The binder covers a patch of short strands and loops on the bacterial UPF0301 protein BT_1078, a surface that mixes nonpolar and charged side chains. Every structure and binding outcome here is a computer prediction, with no experiment behind it.

Target sequence: MNIDSDIFKIQSNNVLPSRGKILISEPFLRDATFGRSVVLLIDHTEEGSMGLIINKQLPIFVNDIIKEFKYIENIPLYKGGPIATDTLFYLHTLADIPGAIPISKGLYLNGDFDEIKKYILQGNKVDRYIRFFLGYSGWESEQLSTELKENTWLVSKEENAYLMNGDTKDMWKQALEKLGSKYETWSRFPQVPTFN

Starting nanobody sequence: QVQLVESGGGLVQAGGSLRLSCTASGRTSSIMYSAWFRQAPGKEREFLATVFWSDGATYYMDSVKGRFTISRDKGKNTVYLQMDSLKPEDTAVYYCTATLLFNPNKQYWGQGTQVTVSS

Residues are numbered sequentially along each chain, without an antibody numbering scheme. Every replacement is in the binder, and each trial is compared with the baseline, the best design so far.

## Trial 1: P104V

P104, in the binder's CDR3 loop, rests against target M50 and F89. Does P104V send binding up, down, or leave it flat?

Prediction: Up. Valine keeps both contacts and also reaches target I101, while binder L101 now touches target M50. A branched nonpolar side chain probably fills this hydrophobic patch better than proline's ring. P104V joins the baseline.

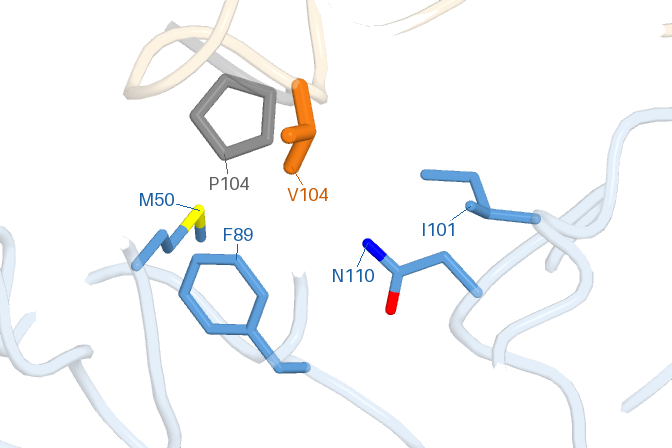
P104V with target M50, F89, I101 and N110; close-ups show the old side chain in gray, the new in orange and target residues in blue. These views use one predicted model apiece and draw its polar contacts as dashes; the text goes by what most predictions agree on, which may be fewer bonds.

## Trial 2: S54V

S54, in CDR2, hydrogen-bonds to target D43. Does S54V make this a better binder?

Prediction: No, a far worse one. The variant has no reliable modelled position on the target. Valine lacks a hydroxyl, so it probably leaves the aspartate facing a nonpolar group. Serine stays.

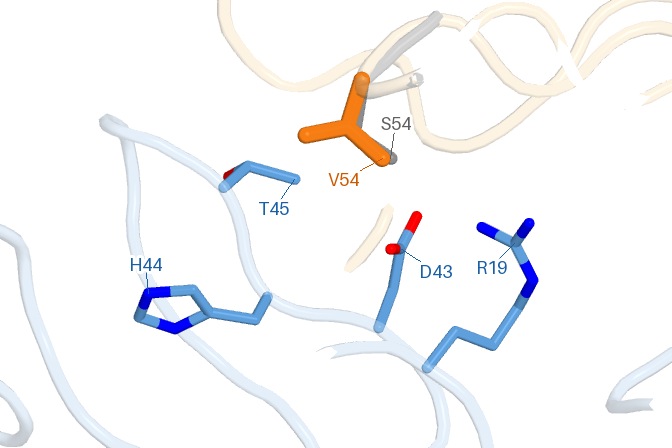
S54V, overlaid on the earlier design's pose, with target R19, D43, H44 and T45.

## Trial 3: S54Y

Tyrosine takes the place of the same serine, the partner of target D43. Is binding gained or reduced with S54Y?

Prediction: Greatly reduced, with no dependable binding arrangement. Tyrosine has a hydroxyl, but at the far end of a large ring, probably too far out to make serine's bond. The baseline is unchanged.

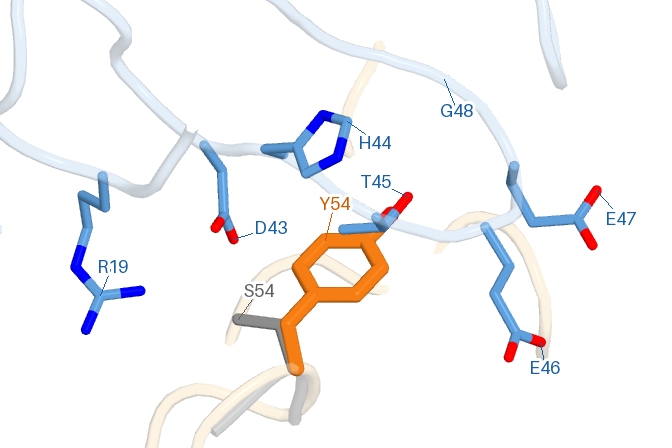
S54Y, overlaid on the earlier design's pose, with target R19 and D43 through G48.

## Trial 4: F102S

F102, in CDR3, lies against target G48, S49, M50, Y136 and G138. Does binding drop with F102S?

Prediction: Yes, sharply, and the binder's placement becomes uncertain. Glycines leave room for a flat ring to lie close to the target's backbone, and a small polar serine probably cannot cover that surface. Phenylalanine stays.

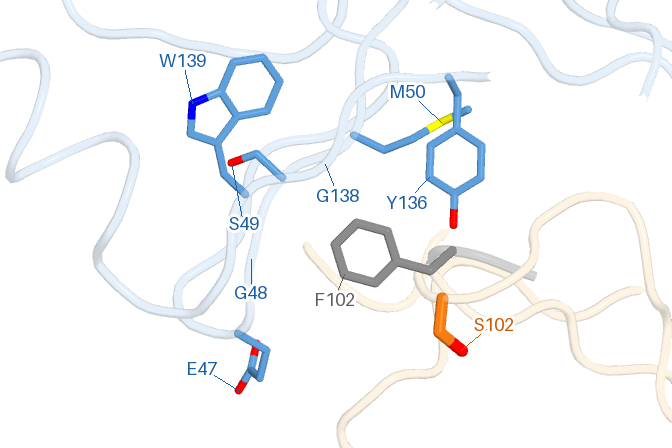
F102S with target E47, G48, S49, M50, Y136, G138 and W139.

## Trial 5: N105S

N105, in CDR3, only grazes target T87 and N110. Up, down, or flat: how does N105S affect binding?

Prediction: Essentially flat. Serine just brushes target T87. With so little contact here, one small polar residue seems to serve about as well as another. The baseline keeps asparagine.

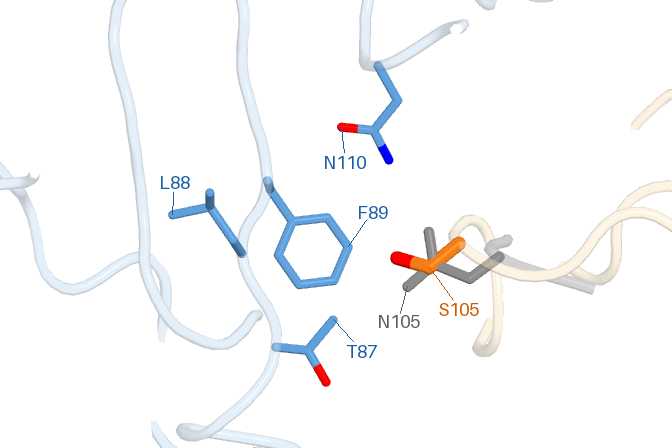
N105S with target T87, L88, F89 and N110.

## Trial 6: D55W

D55, in CDR2, forms a salt bridge with target R19. Does D55W improve the binder?

Prediction: No, it makes it much worse, and no convincing complex emerges. Tryptophan is bulky and uncharged, and losing the charge pair with the arginine is a likely cause. Aspartate stays.

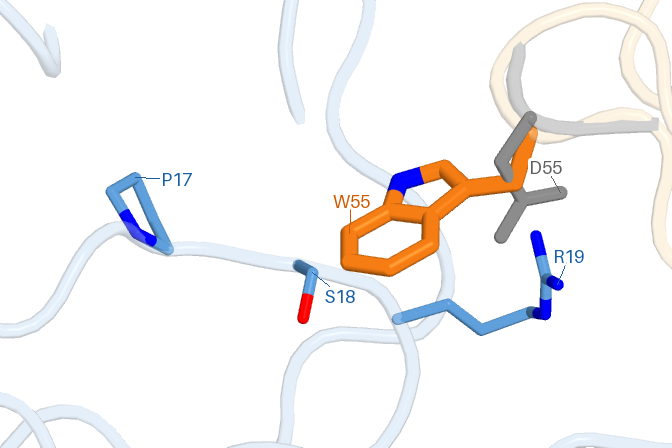
D55W, overlaid on the earlier design's pose, with target P17, S18 and R19.

## Trial 7: Q107M

Q107, in CDR3, makes no consistent contact with the target. Is binding gained or reduced with Q107M?

Prediction: Gained. Methionine has no lasting contact with the target either, so the contacts do not explain the result. Q107M is carried forward.

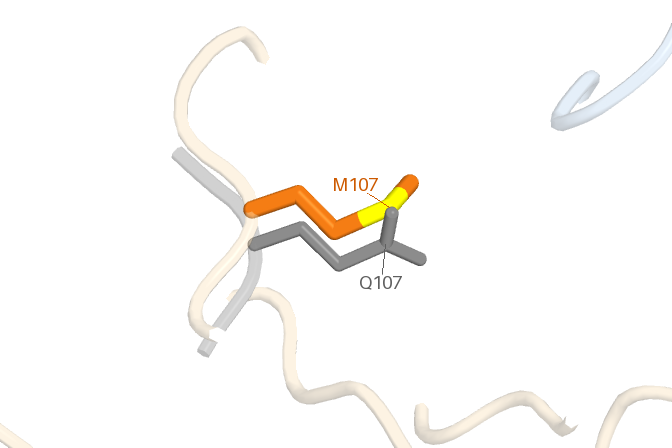
Q107M, with no target residue near enough to be drawn.

## Trial 8: F52H

F52, in CDR2, sits against target R19, I101 and P102. Judge the F52H variant: does binding drop?

Prediction: No, it holds about steady. Histidine still lies against target R19 and hydrogen-bonds to the backbone of target P102, but gives up the packing on target I101 and P102. The new bond may offset that loss. The baseline keeps phenylalanine.

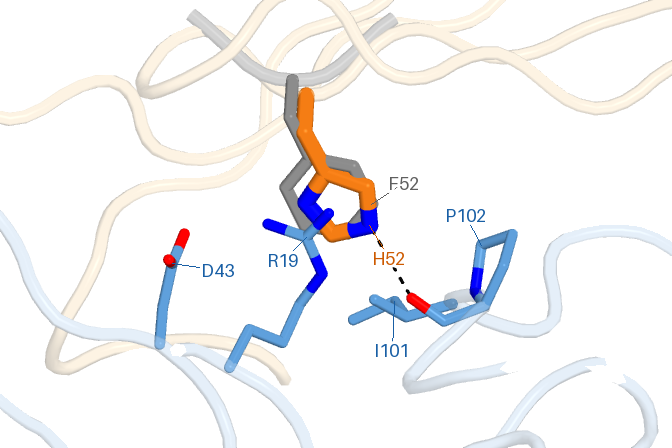
F52H with target R19, D43, I101 and P102.

## Trial 9: F102Q

Binder F102 covers target G48, S49, M50, Y136 and G138, and its backbone hydrogen-bonds to target Y136. Does F102Q move binding up, down, or not at all?

Prediction: Far down. Only the backbone bond survives at this position. Elsewhere, binder M32 and V104 lose target I101 and binder N105 loses a hydrogen bond to target N110, although binder F52 gains contact with target D43. The ring seems to help seat the wider interface, which a flexible polar side chain cannot do. F102Q is set aside.

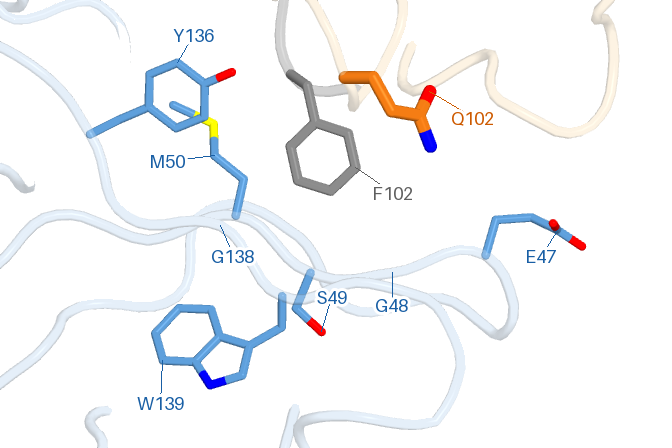
F102Q with target E47, G48, S49, M50, Y136, G138 and W139.

## Trial 10: F102M

Methionine now replaces the ring that spans target G48 to M50, Y136 and G138. Does F102M make a better binder?

Prediction: No, a worse one, though the loss is milder than with serine or glutamine. Methionine keeps the backbone bond and touches target Y136, G138 and W139, but leaves G48, S49 and M50. Nonpolar bulk appears to recover part of what the flat ring provides. Phenylalanine stays.

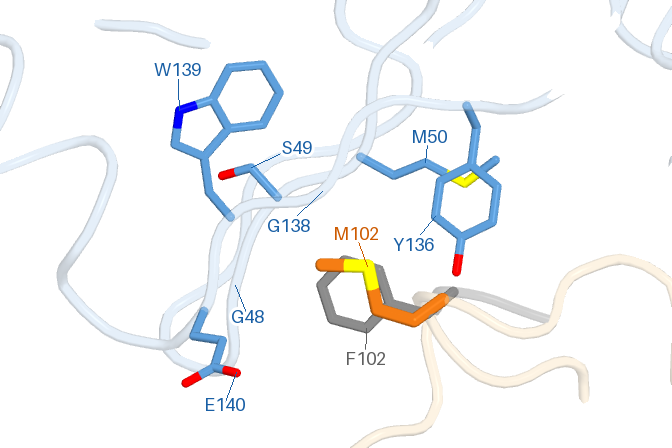
F102M with target G48, S49, M50, Y136, G138, W139 and E140.

## Trial 11: F52Y

F52Y adds a hydroxyl to the CDR2 ring that contacts target R19, I101 and P102. Is binding gained or reduced?

Prediction: Neither; it is about the same. Tyrosine rests on target R19, D43 and P102 and hydrogen-bonds to the P102 backbone, but loses target I101. As with histidine, the site seems to accept a ring with a polar edge. The baseline is unchanged.

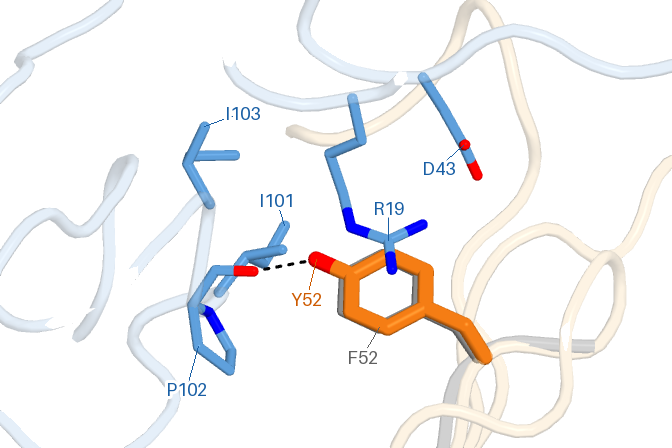
F52Y with target R19, D43, I101, P102 and I103.

## Trial 12: F52G

F52G removes that side chain from its place against target R19, I101 and P102. Does binding drop?

Prediction: Yes, steeply. Glycine scarcely reaches target R19. Binder M32 picks up target I42, but binder F102 loses its backbone bond to target Y136 and binder V104 loses target I101. Without a ring filling this space, the binder probably shifts, disturbing CDR3 too. F52G is set aside.

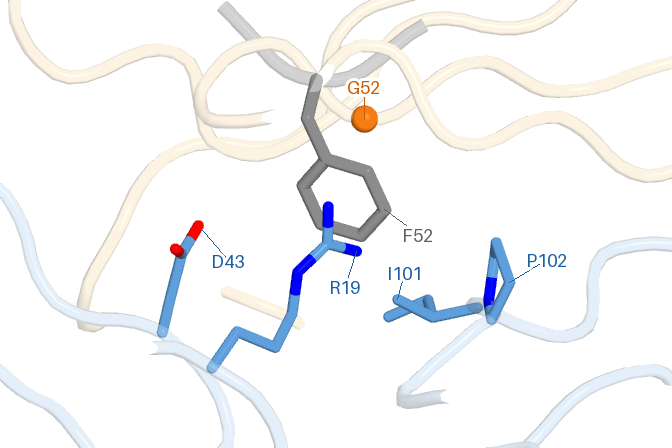
F52G with target R19, D43, I101 and P102.

## Trial 13: D55T and Y59W

In CDR2, D55 pairs with target R19, while Y59 hydrogen-bonds to the backbone of target A95 and leans on target P102 and Y108. With D55T and Y59W together, is binding up, down, or flat?

Prediction: Far down, with no trustworthy placement. Threonine lacks the charge, and tryptophan adds bulk and lacks the hydroxyl. Either could be responsible, and this trial cannot separate them. Neither is kept.

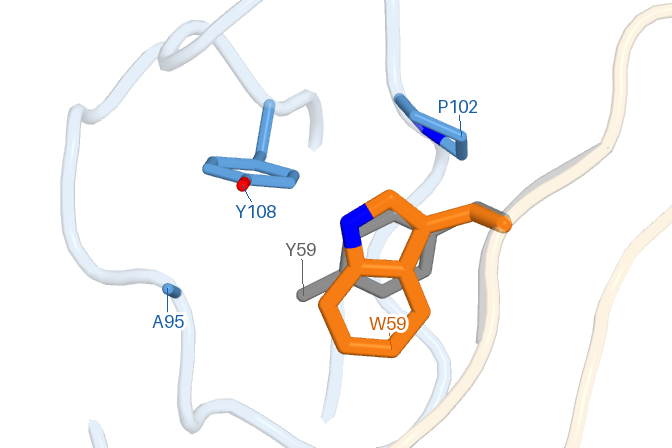
Y59W, overlaid on the earlier design's pose, with target A95, P102 and Y108.

## Trial 14: S29R

S29, in CDR1, touches target E47. Does S29R make this a better binder?

Prediction: No, it is much the same. Arginine also touches target E47, but no salt bridge appears. Placing opposite charges side by side evidently does not guarantee a useful pair. Serine stays.

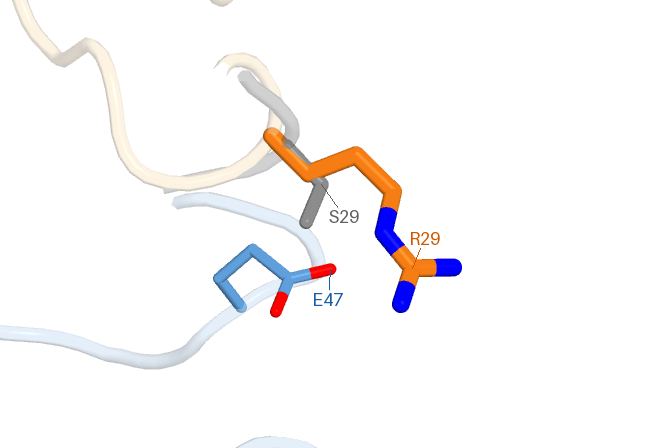
S29R with target E47.

## Trial 15: Y33V

Y33, in CDR1, hydrogen-bonds to the backbone of target A100 and presses on target I101 and P102. Is binding gained or reduced with Y33V?

Prediction: Gained. Valine keeps only target I101, but binder T50 now meets target P102 and binder F52 meets target D43. The smaller side chain may let CDR2 settle closer, outweighing the lost hydrogen bond. Y33V joins the baseline.

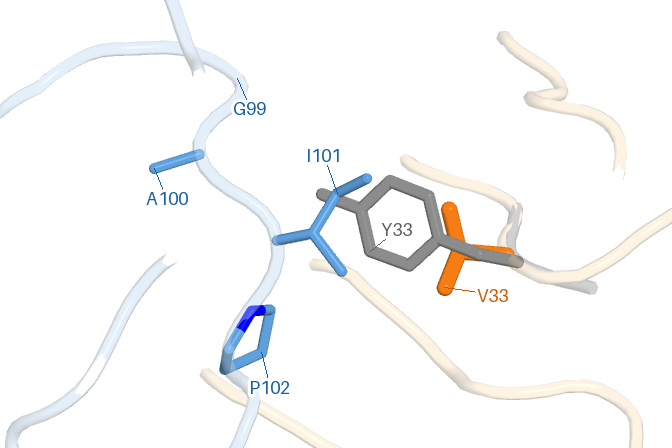
Y33V with target G99, A100, I101 and P102.

## Trial 16: F52H and S54T

In the current baseline, binder F52 contacts target R19, D43, I101 and P102, and binder S54 rests against target T45. Does binding drop with F52H and S54T together?

Prediction: No, it climbs. Histidine lies against target R19 and hydrogen-bonds to both R19 and the P102 backbone. Threonine keeps target T45 and hydrogen-bonds to target D43. It resembles valine in shape, so the contrast with S54V suggests that a short side chain with a hydroxyl matters here. F52H alone makes little difference on an earlier baseline and S54T is untested alone, so the credit belongs to the pair. Both are carried forward.

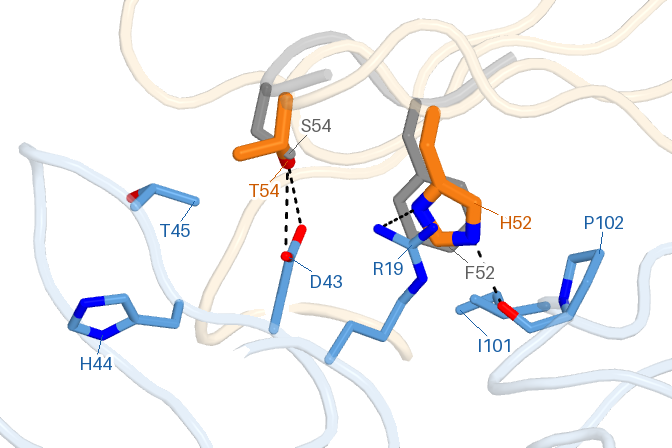
F52H and S54T with target R19, D43, H44, T45, I101 and P102.

## Trial 17: D55R and F102Y

Binder D55 holds the salt bridge to target R19. Binder F102 covers target G48, S49, M50 and Y136, with a backbone bond to Y136. Up, down, or flat: how do D55R and F102Y together affect binding?

Prediction: Far down, and the complex cannot be modelled with confidence. Arginine puts a positive charge beside target R19, which could account for the loss, so tyrosine's own effect remains unknown. Neither is kept.

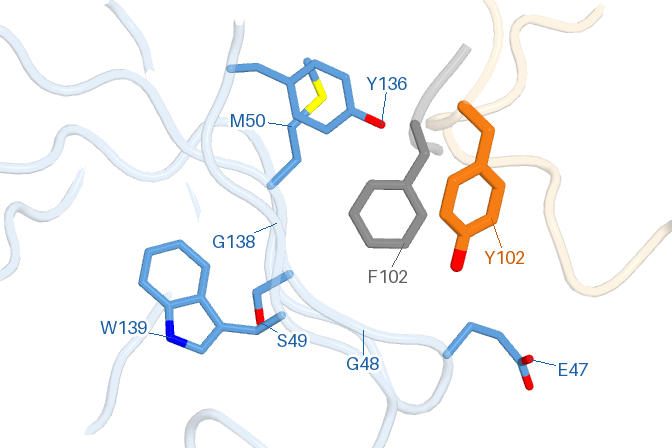
F102Y, overlaid on the earlier design's pose, with target E47, G48, S49, M50, Y136, G138 and W139.

## Trial 18: D55I and N105G

Binder D55 pairs with target R19, and binder N105 hydrogen-bonds to target N110. Do D55I and N105G together make a better binder?

Prediction: No, a far worse one, without a reliable position on the target. Neither side chain can make its predecessor's bond. Every D55 variant fares badly, which points to the lost charge, though glycine may also loosen CDR3. The baseline stands.

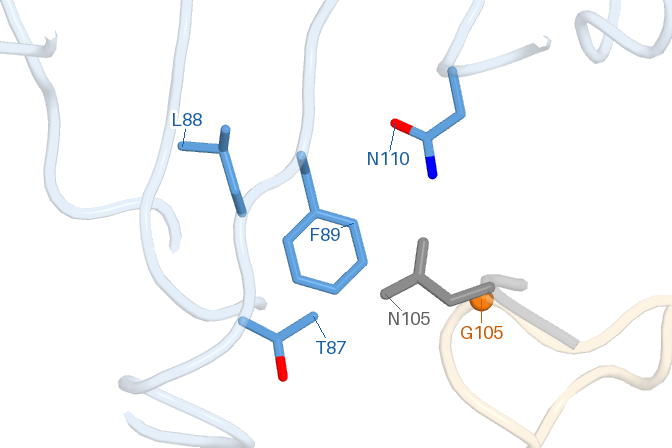
N105G, overlaid on the earlier design's pose, with target T87, L88, F89 and N110.

## What the target wants

The best design comes from trial 16 and carries Y33V, F52H, S54T, P104V and Q107M. It is predicted to bind far better than the starting nanobody, with a confidently modelled interface.

Final sequence: QVQLVESGGGLVQAGGSLRLSCTASGRTSSIMVSAWFRQAPGKEREFLATVHWTDGATYYMDSVKGRFTISRDKGKNTVYLQMDSLKPEDTAVYYCTATLLFNVNKMYWGQGTQVTVSS

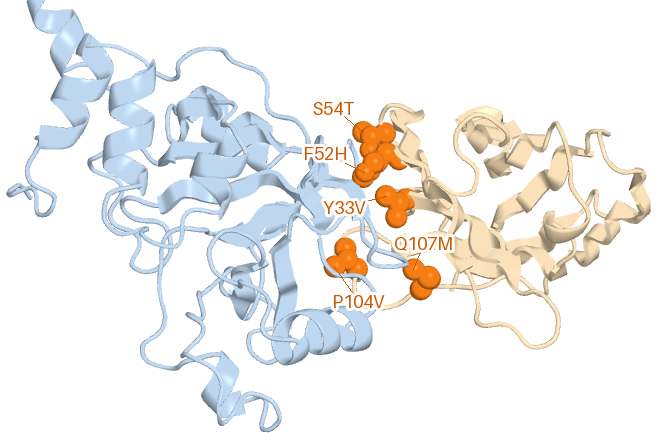
The final complex, with the target in pale blue, the binder in pale orange and the side chains that differ from the start as orange spheres.

In CDR2, the predictions favor aspartate at 55 opposite target R19, a short hydroxyl-bearing residue at 54 beside target D43, and a ring at 52 against target R19 and P102. Histidine at 52 with threonine at 54 is the best combination tried.

In CDR3, they favor phenylalanine at 102, lying across target G48 to M50 and Y136, and valine at 104 against target M50, F89 and I101. Valine at 33 in CDR1 also suits target I101. Methionine at 107 is favored for no visible reason, while positions 29 and 105 each tolerate the one replacement tested alone.

The predictions argue against removing the negative charge at 55, putting valine or tyrosine at 54, emptying position 52, or giving up the aromatic ring at 102, especially for a polar side chain.